Mutating a minibinder against a Paraburkholderia DUF2857 domain-containing protein

Target sequence: MLGDARSSALARDLLGAGALRVFVDADALQRRCELIERQWRDQDLLRAFVERQASIPMIRRFFRTATRATITQLRAELNVLAPTKPRALSRSGMDQLFDAWARLKDIGDLRERYLALHEQCDGRWSLATLFAALDADAGDRHPSSSHQESDHVRHAT

Starting binder, 84 residues: SLEAAARAFEDRRTPRENLRRFRRNIRRSGRENGGTIPLTPESDFDYELLGGFLIFLARRNGEELPPLILALLEELAERQRRRR

Computed backbone of the complex, before any changes:
Amino acid sequence: MLGDARSSALARDLLGAGALRVFVDADALQRRCELIERQWRDQDLLRAFVERQASIPMIRRFFRTATRATITQLRAELNVLAPTKPRALSRSGMDQLFDAWARLKDIGDLRERYLALHEQCDGRWSLATLFAALDADAGDRHPSSSHQESDHVRHAT
Amino acid sequence: SLEAAARAFEDRRTPRENLRRFRRNIRRSGRENGGTIPLTPESDFDYELLGGFLIFLARRNGEELPPLILALLEELAERQRRRR
């Protein structure tokens, strides 16, 4: 609280006498600022995901330090319900979704791309639903026998 | 005060503006002082902002600044306020 009255008197004395020379490393401090800016951006993105009902698997994929407990606490703090099970989209809904996703290809951060997709869909589908629809590996994750086609005979899309 | 500056870095909406301004001051001082920020009465560095940021960092780590360092930053910030 008071800090230390002796420290305050000593600091004034040492400054006045020129006996104390203290320097802060500007590059190290700059790196700490950059780290904090990245952390704040990650926190903002995480809140945006929770607000838009991203699933726990989706959040853990994109936010590696997020735990189930952290996500549950954040949902309570933001007064947001956990998402319902992802809905299957119609064929036309899937076509519209893939078209919108393709229009967002220049967004390099996938977290931002999913948020933009959710906005382009006017919040019609939760992030959990969008993730399930677009991540072909979400429900059928099996790389074990995939080595049969090392070629690129597929059509361009 | 240094405490008020530290809390401003904790506020969700204002930290980015404060941090941007702080980063500009760091870069300027680094160019002028061989990669350092000198803690001296003659400098025009924003010591209130520096002290606030360092308190903010210490708290994120569950730590406190050493009392002499805190006192130094408080004295430098106070001297700057009187000059302005």
């Amino acid at each position: 609280m008071l800090g230390d009255a002796r420290s305050s008197a000593l600091a004034r004395d040492l400054l006045g006498a020129g006996a104390l020379r203290v320097f802060v490393d500007a590059d190290a401090l700059q790196r700490r600022c950059e780290l904090i800016e990245r952390q704040w951006r990650d926190q903002d993105l995480l809140r945006a995901f929770v607000e838009r009902q991203a699933s726990i698997p989706m959040i853990r994929r994109f936010f590696r330090t997020a735990t189930r407990a952290t996500i549950t606490q954040l949902r309570a703090e933001l007064n947001v319900l956990a998402p319902t099970k992802p809905r299957a989209l119609s064929r036309s809904g899937m076509d519209q979704l893939f078209d919108a996703w393709a229009r967002l290809k220049d967004i390099g951060d996938l977290r931002e791309r999913y948020l933009a997709l959710h906005e382009q869909c006017d919040g019609r589908w939760s992030l959990a639903t969008l993730f399930a629809a677009l991540d072909a590996d979400a429900g059928d994750r099996h790389p074990s026998s995939s080595h049969q086609e090392s070629d690129h005979v597929r059509h361009a899309t | 005060s240094l405490e008020a500056a530290a809390r401003a870095f904790e506020d969700r909406r204002t930290p980015r503006e404060n941090l941007r301004r702080f980063r500009r001051n760091i870069r300027r001082s680094g160019r002028e002082n061989g990669g350092t920020i000198p803690l001296t009465p003659e400098s025009d560095f924003d010591y209130e902002l520096l002290g606030g940021f360092l308190i903010f960092l210490a708290r994120r780590n569950g730590e406190e600044l050493p009392p002499l360092i805190l006192a130094l930053l408080e004295e430098l910030a106070e001297r700057q306020r009187r000059r302005r």

The site on this DUF2857 protein has three parts. Binder helices 2 and 3 lie against a target helix bearing Leu29, Cys33, Ile36, Glu37, Trp40 and Asp44. Binder residues 35 to 39 pair with the target backbone from Val22 to Ala26, and binder helix 4 covers a nonpolar patch around target Leu10 and Leu15.

All structures and outcomes here are computed predictions, so real binding may differ. Target residues are labelled as such; all others are the binder's. Each round mutates the running best, initially the starting design, and only improvements carry forward.

Round 1. How does p.Leu19Ala with p.Gly30Asn rate as a change to predicted binding?

Result: Very harmful, most likely. Leu19 in helix 2 rests against target Cys33, Glu37 and Trp40, whereas alanine reaches only the glutamate. Asn30 merely grazes the surface, and Arg23 loses its hydrogen bond to target Gln30. Lost nonpolar packing is a plausible cause.

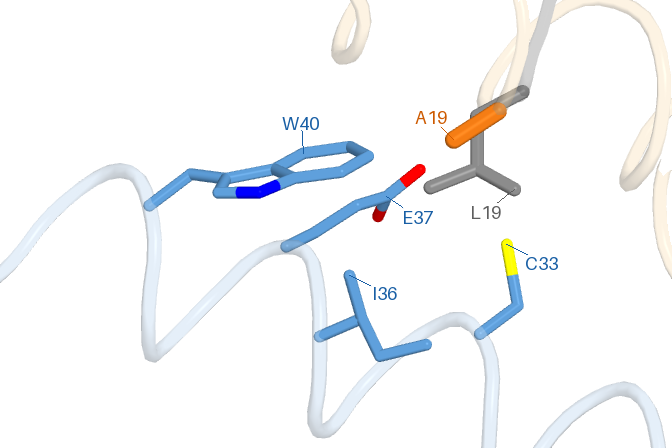
p.Leu19Ala beside target Cys33, Ile36, Glu37 and Trp40, with the old side chain gray, the new orange and target residues blue. In every panel, a dashed line is a polar contact in that particular model; only those that persist from model to model count as bonds in the text.

Round 2. Can p.Arg23Asn with p.Phe53Met out-bind the running best?

Result: No, it is predicted to fall short. Arg23 in helix 2 forms salt bridges with target Glu34 and Glu37, while the short, neutral asparagine hardly reaches that helix. In helix 3, Met53 keeps target Cys33 but gives up the ring's contacts with target Leu29 and Ile36.

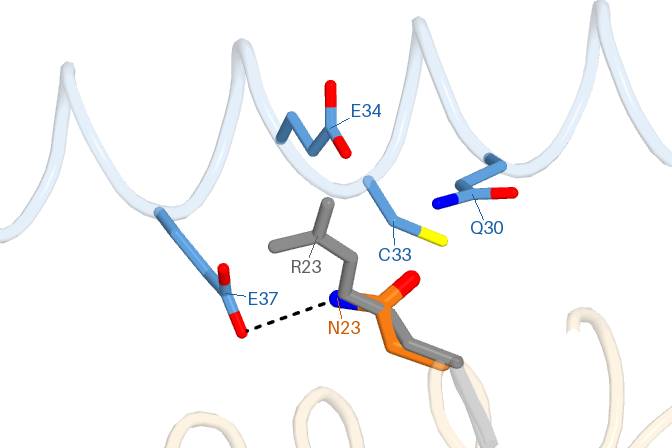
p.Arg23Asn beside target Gln30, Cys33, Glu34 and Glu37.

Round 3. Is a variant with p.Arg23Leu, p.Leu72Ile and p.Arg79Ala worth synthesizing for tighter binding?

Result: No, it is expected to bind far worse. It cannot be placed reliably, so its contacts are unknown. Leucine cannot make Arg23's salt bridges, and both helix 4 mutations alter residues that cover target Leu15.

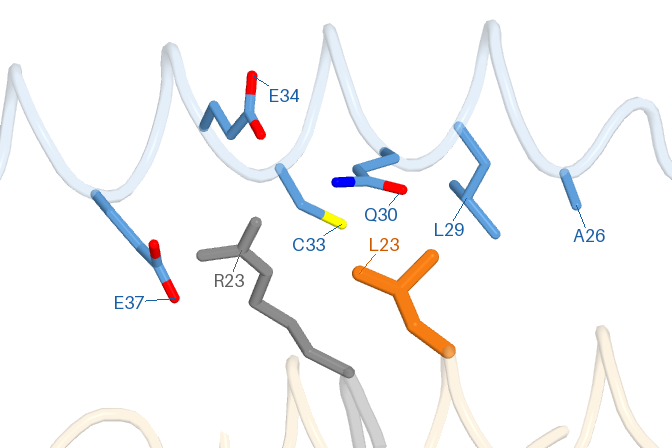
p.Arg23Leu beside target Gln30, Cys33, Glu34 and Glu37.

Round 4. How do p.Pro15Ala, p.Phe53His and p.Leu57Lys rate together?

Result: Very harmful to predicted binding, with no dependable docking. In the running best, Pro15 touches target Trp40, while Phe53 and Leu57 cover target Ile36. Polar replacements may be costly to bury there.

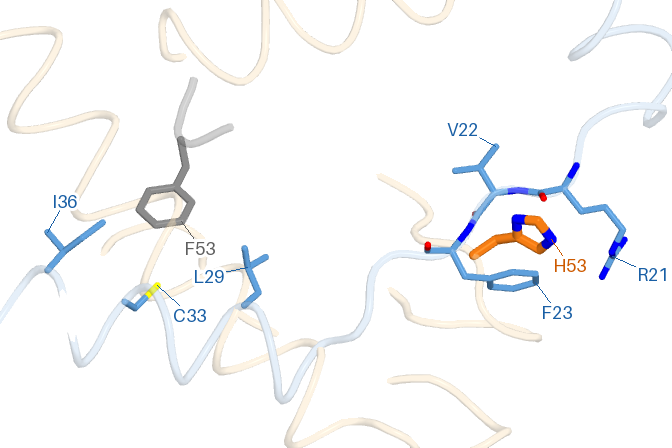
p.Phe53His, overlaid on the earlier pose, near target Leu29, Cys33 and Ile36.

Round 5. Can p.Pro15Val with p.Gly30Tyr beat the running best?

Result: No, the prediction is about a tie. Valine keeps proline's contact with target Trp40, and Tyr30 adds a hydrogen bond to target Asp27. Contacts lost by Leu19 and Arg23 may offset that gain.

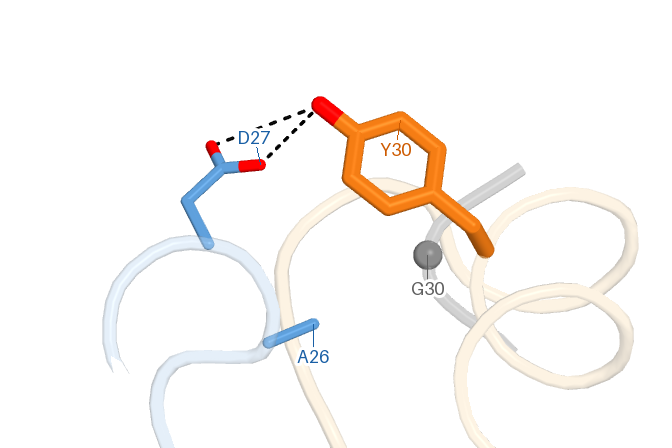
p.Gly30Tyr beside target Ala26 and Asp27.

Round 6. Is p.Pro15Leu with p.Arg23Leu worth making for a tighter hold?

Result: No, predicted binding is worse. The binder shifts, and Leu23 sits against target Ala26, Leu29 and Gln30 without the former salt bridges. Leu15 adds contact with target Glu37 and Arg27 pairs with target Asp27, but Leu19 leaves target Glu37 and Trp40.

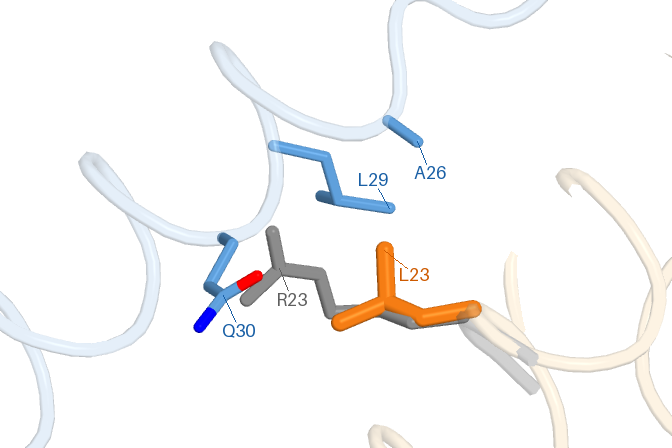
p.Arg23Leu near target Ala26, Leu29 and Gln30, with the old binder overlaid on the new pose.

Round 7. What do p.Arg12Met, p.Ile26Phe and p.Arg27Tyr do for predicted binding?

Result: Great harm, most likely. No trustworthy arrangement emerges, although methionine removes a like charge near target Arg47. Ile26 normally fits against target Ala26 and Leu29, and aromatic rings at 26 and 27 might crowd that spot.

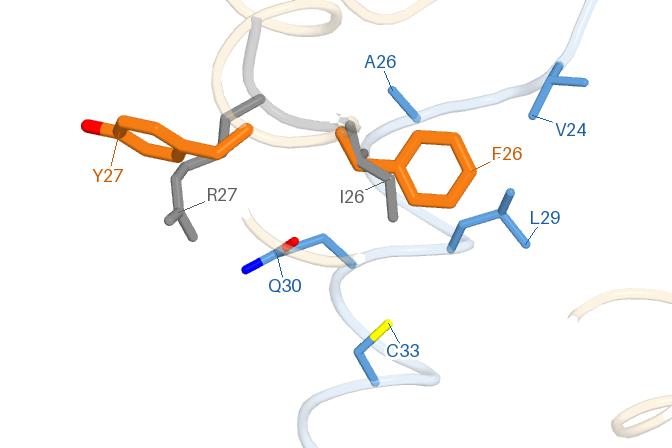
p.Ile26Phe and p.Arg27Tyr near target Ala26, Leu29 and Gln30.

Round 8. Can p.Ile26Gly with p.Leu57Tyr out-bind the running best?

Result: No, it is computed to fall short. Tyr57 retains target Ile36 and gains a hydrogen bond to target Arg32. Glycine, however, removes Ile26's packing and may loosen helix 2, and the binder strand loses contacts with target Phe23 and Val24.

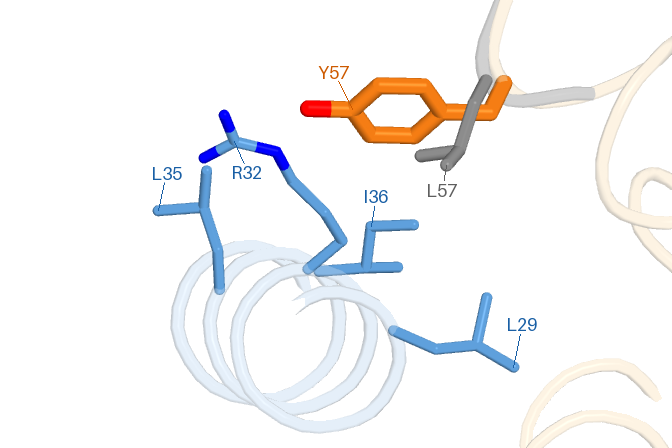
p.Leu57Tyr beside target Arg32 and Ile36.

Round 9. Does p.Arg60Met with p.Glu75Arg merit synthesis for tighter binding?

Result: Probably not; predicted binding looks unchanged. Met60 exchanges a hydrogen bond to target Gln39 for nonpolar contact with target Ile36. In helix 4, Arg75 loses target Leu15 and puts a like charge beside target Arg12. These effects may be small or may cancel.

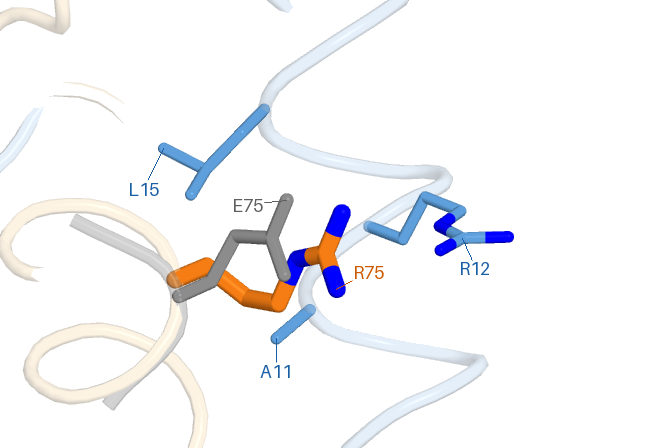
p.Glu75Arg beside target Ala11, Arg12 and Leu15.

Round 10. How do p.Leu39Arg, p.Leu50Tyr and p.Phe56Leu rate for predicted binding?

Result: Very harmful, most likely, leaving the binder's placement uncertain. Arginine brings charge where Leu39 meets target Val22 and Val24, and Phe56's ring no longer covers target Ile36 and Trp40. Tyr50 adds bulk where leucine only brushes target Leu29. Any of these could contribute.

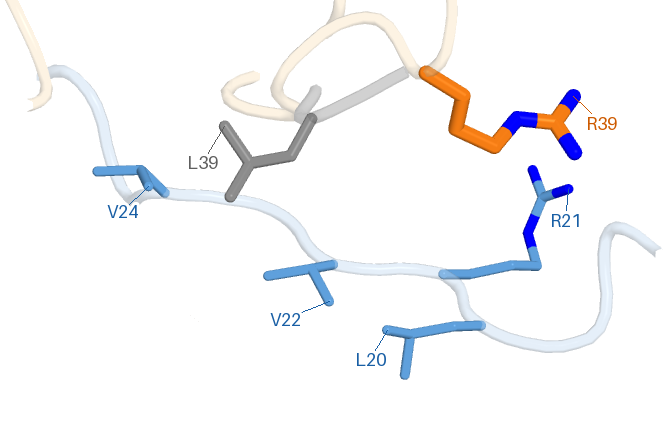
p.Leu39Arg, overlaid on the earlier pose, near target Val22 and Val24.

Round 11. Can p.Leu19Ile, p.Arg23Gln and p.Leu68Phe together out-bind the running best?

Result: Yes, in the prediction they can, and this variant becomes the running best. Ile19 adds target Ile36 to leucine's contacts. Phe68 in helix 4 extends beyond target Leu10 and Ala11 to target Leu14 and Leu20. Gln23 gives up the salt bridges but hydrogen-bonds to target Glu37, suggesting that polar reach matters more than charge. Broader nonpolar packing may explain the gain, though no mutation is tested alone.

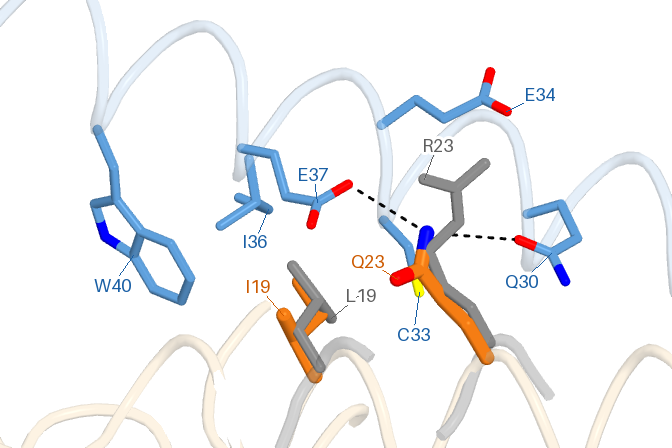
p.Arg23Gln and p.Leu19Ile beside target Gln30, Cys33, Ile36, Glu37 and Trp40.

Round 12. Is a variant with p.Ile19Phe, p.Arg60Phe and p.Arg79Ala worth synthesizing?

Result: No, it is expected to bind worse. Phe19 touches the same residues as isoleucine, but the binder shifts, perhaps to accommodate the ring, and Arg12 replaces Arg16 opposite target Asp44. Phe60 loses the hydrogen bond to target Gln39, and Ala79 loses one to the backbone of target Arg12.

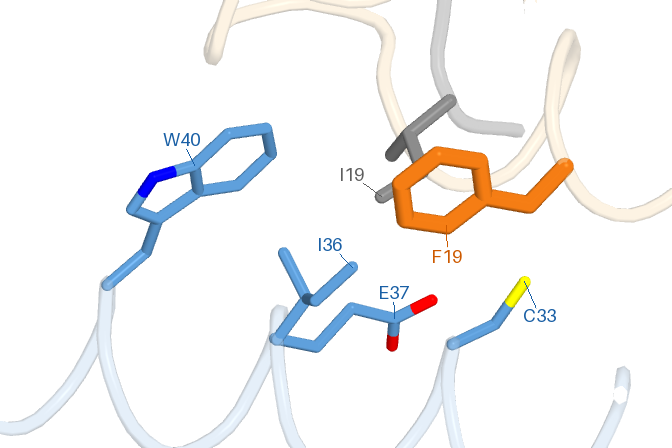
p.Ile19Phe beside target Cys33, Ile36, Glu37 and Trp40.

Round 13. How do p.Arg20Gln, p.Leu39Tyr and p.Leu72Glu rate for predicted binding?

Result: Harmful, most likely. Glu72 gains a salt bridge to target Arg12 but abandons target Leu15 and Val22. Tyr39 keeps its backbone hydrogen bond yet loses target Val24, and position 20 stays peripheral. The new charge pair apparently cannot repay the lost packing.

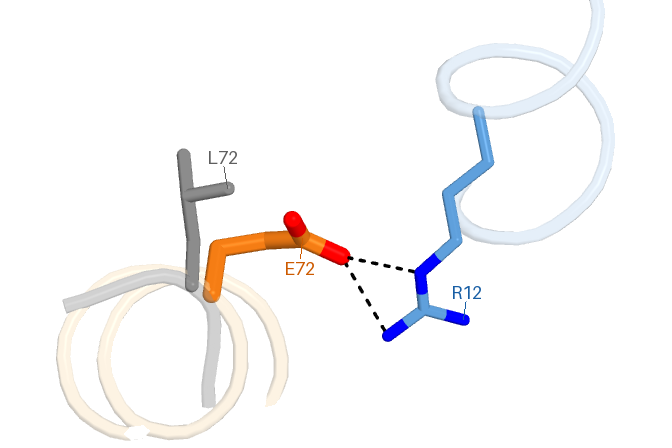
p.Leu72Glu beside target Arg12, with the old binder overlaid on the new pose.

Round 14. Can p.Gln23Asp with p.Arg60Ala beat the running best?

Result: No, it is predicted to fall far short, with no reliable complex. The side chains that hydrogen-bond to target Glu37 and Gln39 are both gone, and aspartate may be repelled by target Glu34 and Glu37.

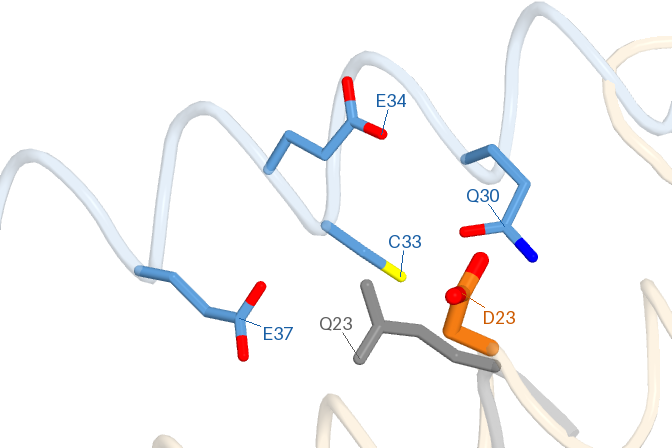
p.Gln23Asp, overlaid on the earlier pose, near target Glu34 and Glu37.

Round 15. Is p.Ile19Leu with p.Leu72Tyr worth making for tighter binding?

Result: Probably not; modelled binding is about the same. Leucine now matches isoleucine's contacts, including target Ile36, so either seems to suit position 19. Tyr72 keeps target Leu15 and Val22 and adds target Ala11 and Leu20, without evident benefit.

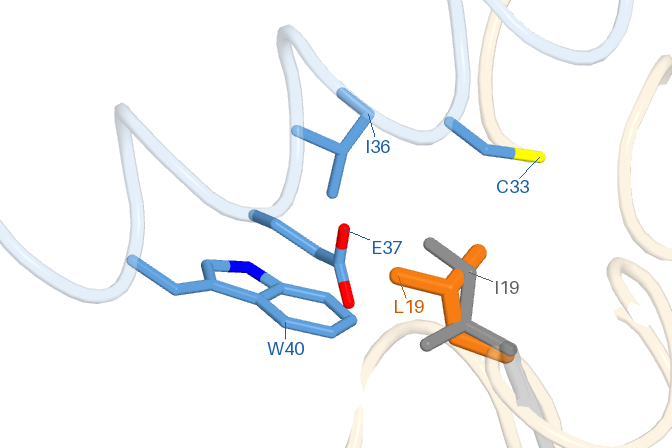
p.Ile19Leu beside target Cys33, Ile36, Glu37 and Trp40.

Round 16. What do p.Leu39Phe, p.Phe68Leu and p.Arg79Tyr do for predicted binding?

Result: Great harm, most likely. Phe39 loses target Val24, and neighboring strand contacts slip. Leu68 no longer reaches target Leu14 and Leu20, while Tyr79 drops the hydrogen bond to the backbone of target Arg12. Loosening two regions at once may explain the size of the loss.

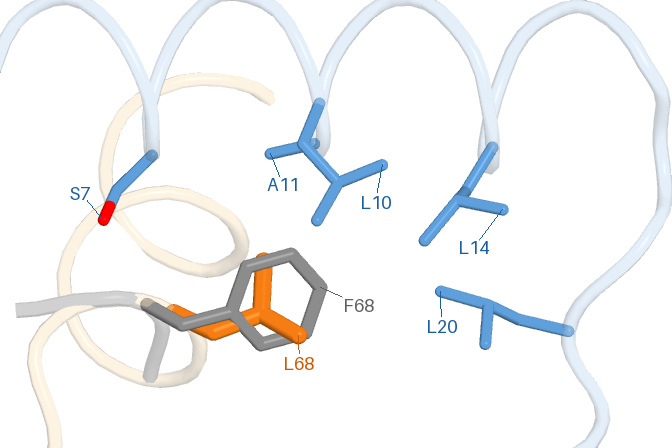
p.Phe68Leu beside target Leu10, Ala11, Leu14 and Leu20.

Round 17. Can p.Pro15Arg with p.Phe22Leu out-bind the running best?

Result: Yes, it is predicted to, and both mutations are kept. Arg15 in helix 2 still lies against target Trp40 and adds a salt bridge to target Asp44, which binder Arg12 now also engages. Leu22 preserves phenylalanine's contact with target Cys33. The charge pairing is a plausible contributor, though not isolated.

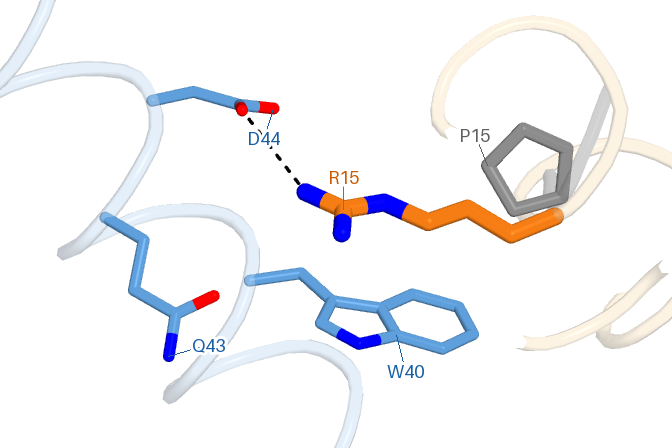
p.Pro15Arg beside target Trp40, Gln43 and Asp44.

The overall best carries p.Pro15Arg, p.Leu19Ile, p.Phe22Leu, p.Arg23Gln and p.Leu68Phe. It has a confidently modelled interface and is predicted to bind far better than the start.

Final sequence: SLEAAARAFEDRRTRRENIRRLQRNIRRSGRENGGTIPLTPESDFDYELLGGFLIFLARRNGEELPPFILALLEELAERQRRRR

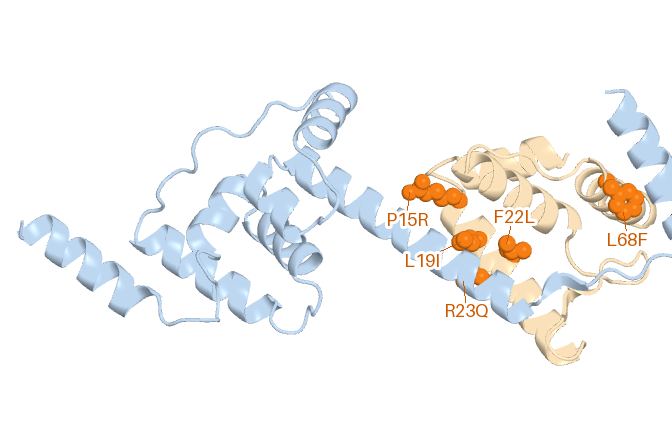
The final complex, with the target pale blue, the binder pale orange and side chains that differ from the start as orange spheres.

Because mutations come in groups, what this target wants at each position is an inference. Along helix 2, the predictions favor arginine at 15 facing target Trp40 and Asp44, isoleucine or leucine at 19, leucine at 22, isoleucine at 26, and a long hydrogen-bond donor at 23 that reaches target Glu37. They also favor nonpolar residues at 53, 56 and 57 around target Ile36, an intact strand pairing with leucine at 39, phenylalanine at 68, leucine or tyrosine at 72, and arginine at 79.

They disfavor variants with alanine or glycine at 19 or 26, or a ring at either, and those with a short, acidic or nonpolar residue at 23. Aromatic rings at 39 and charges at the packing positions 39, 57 and 72 also look best avoided.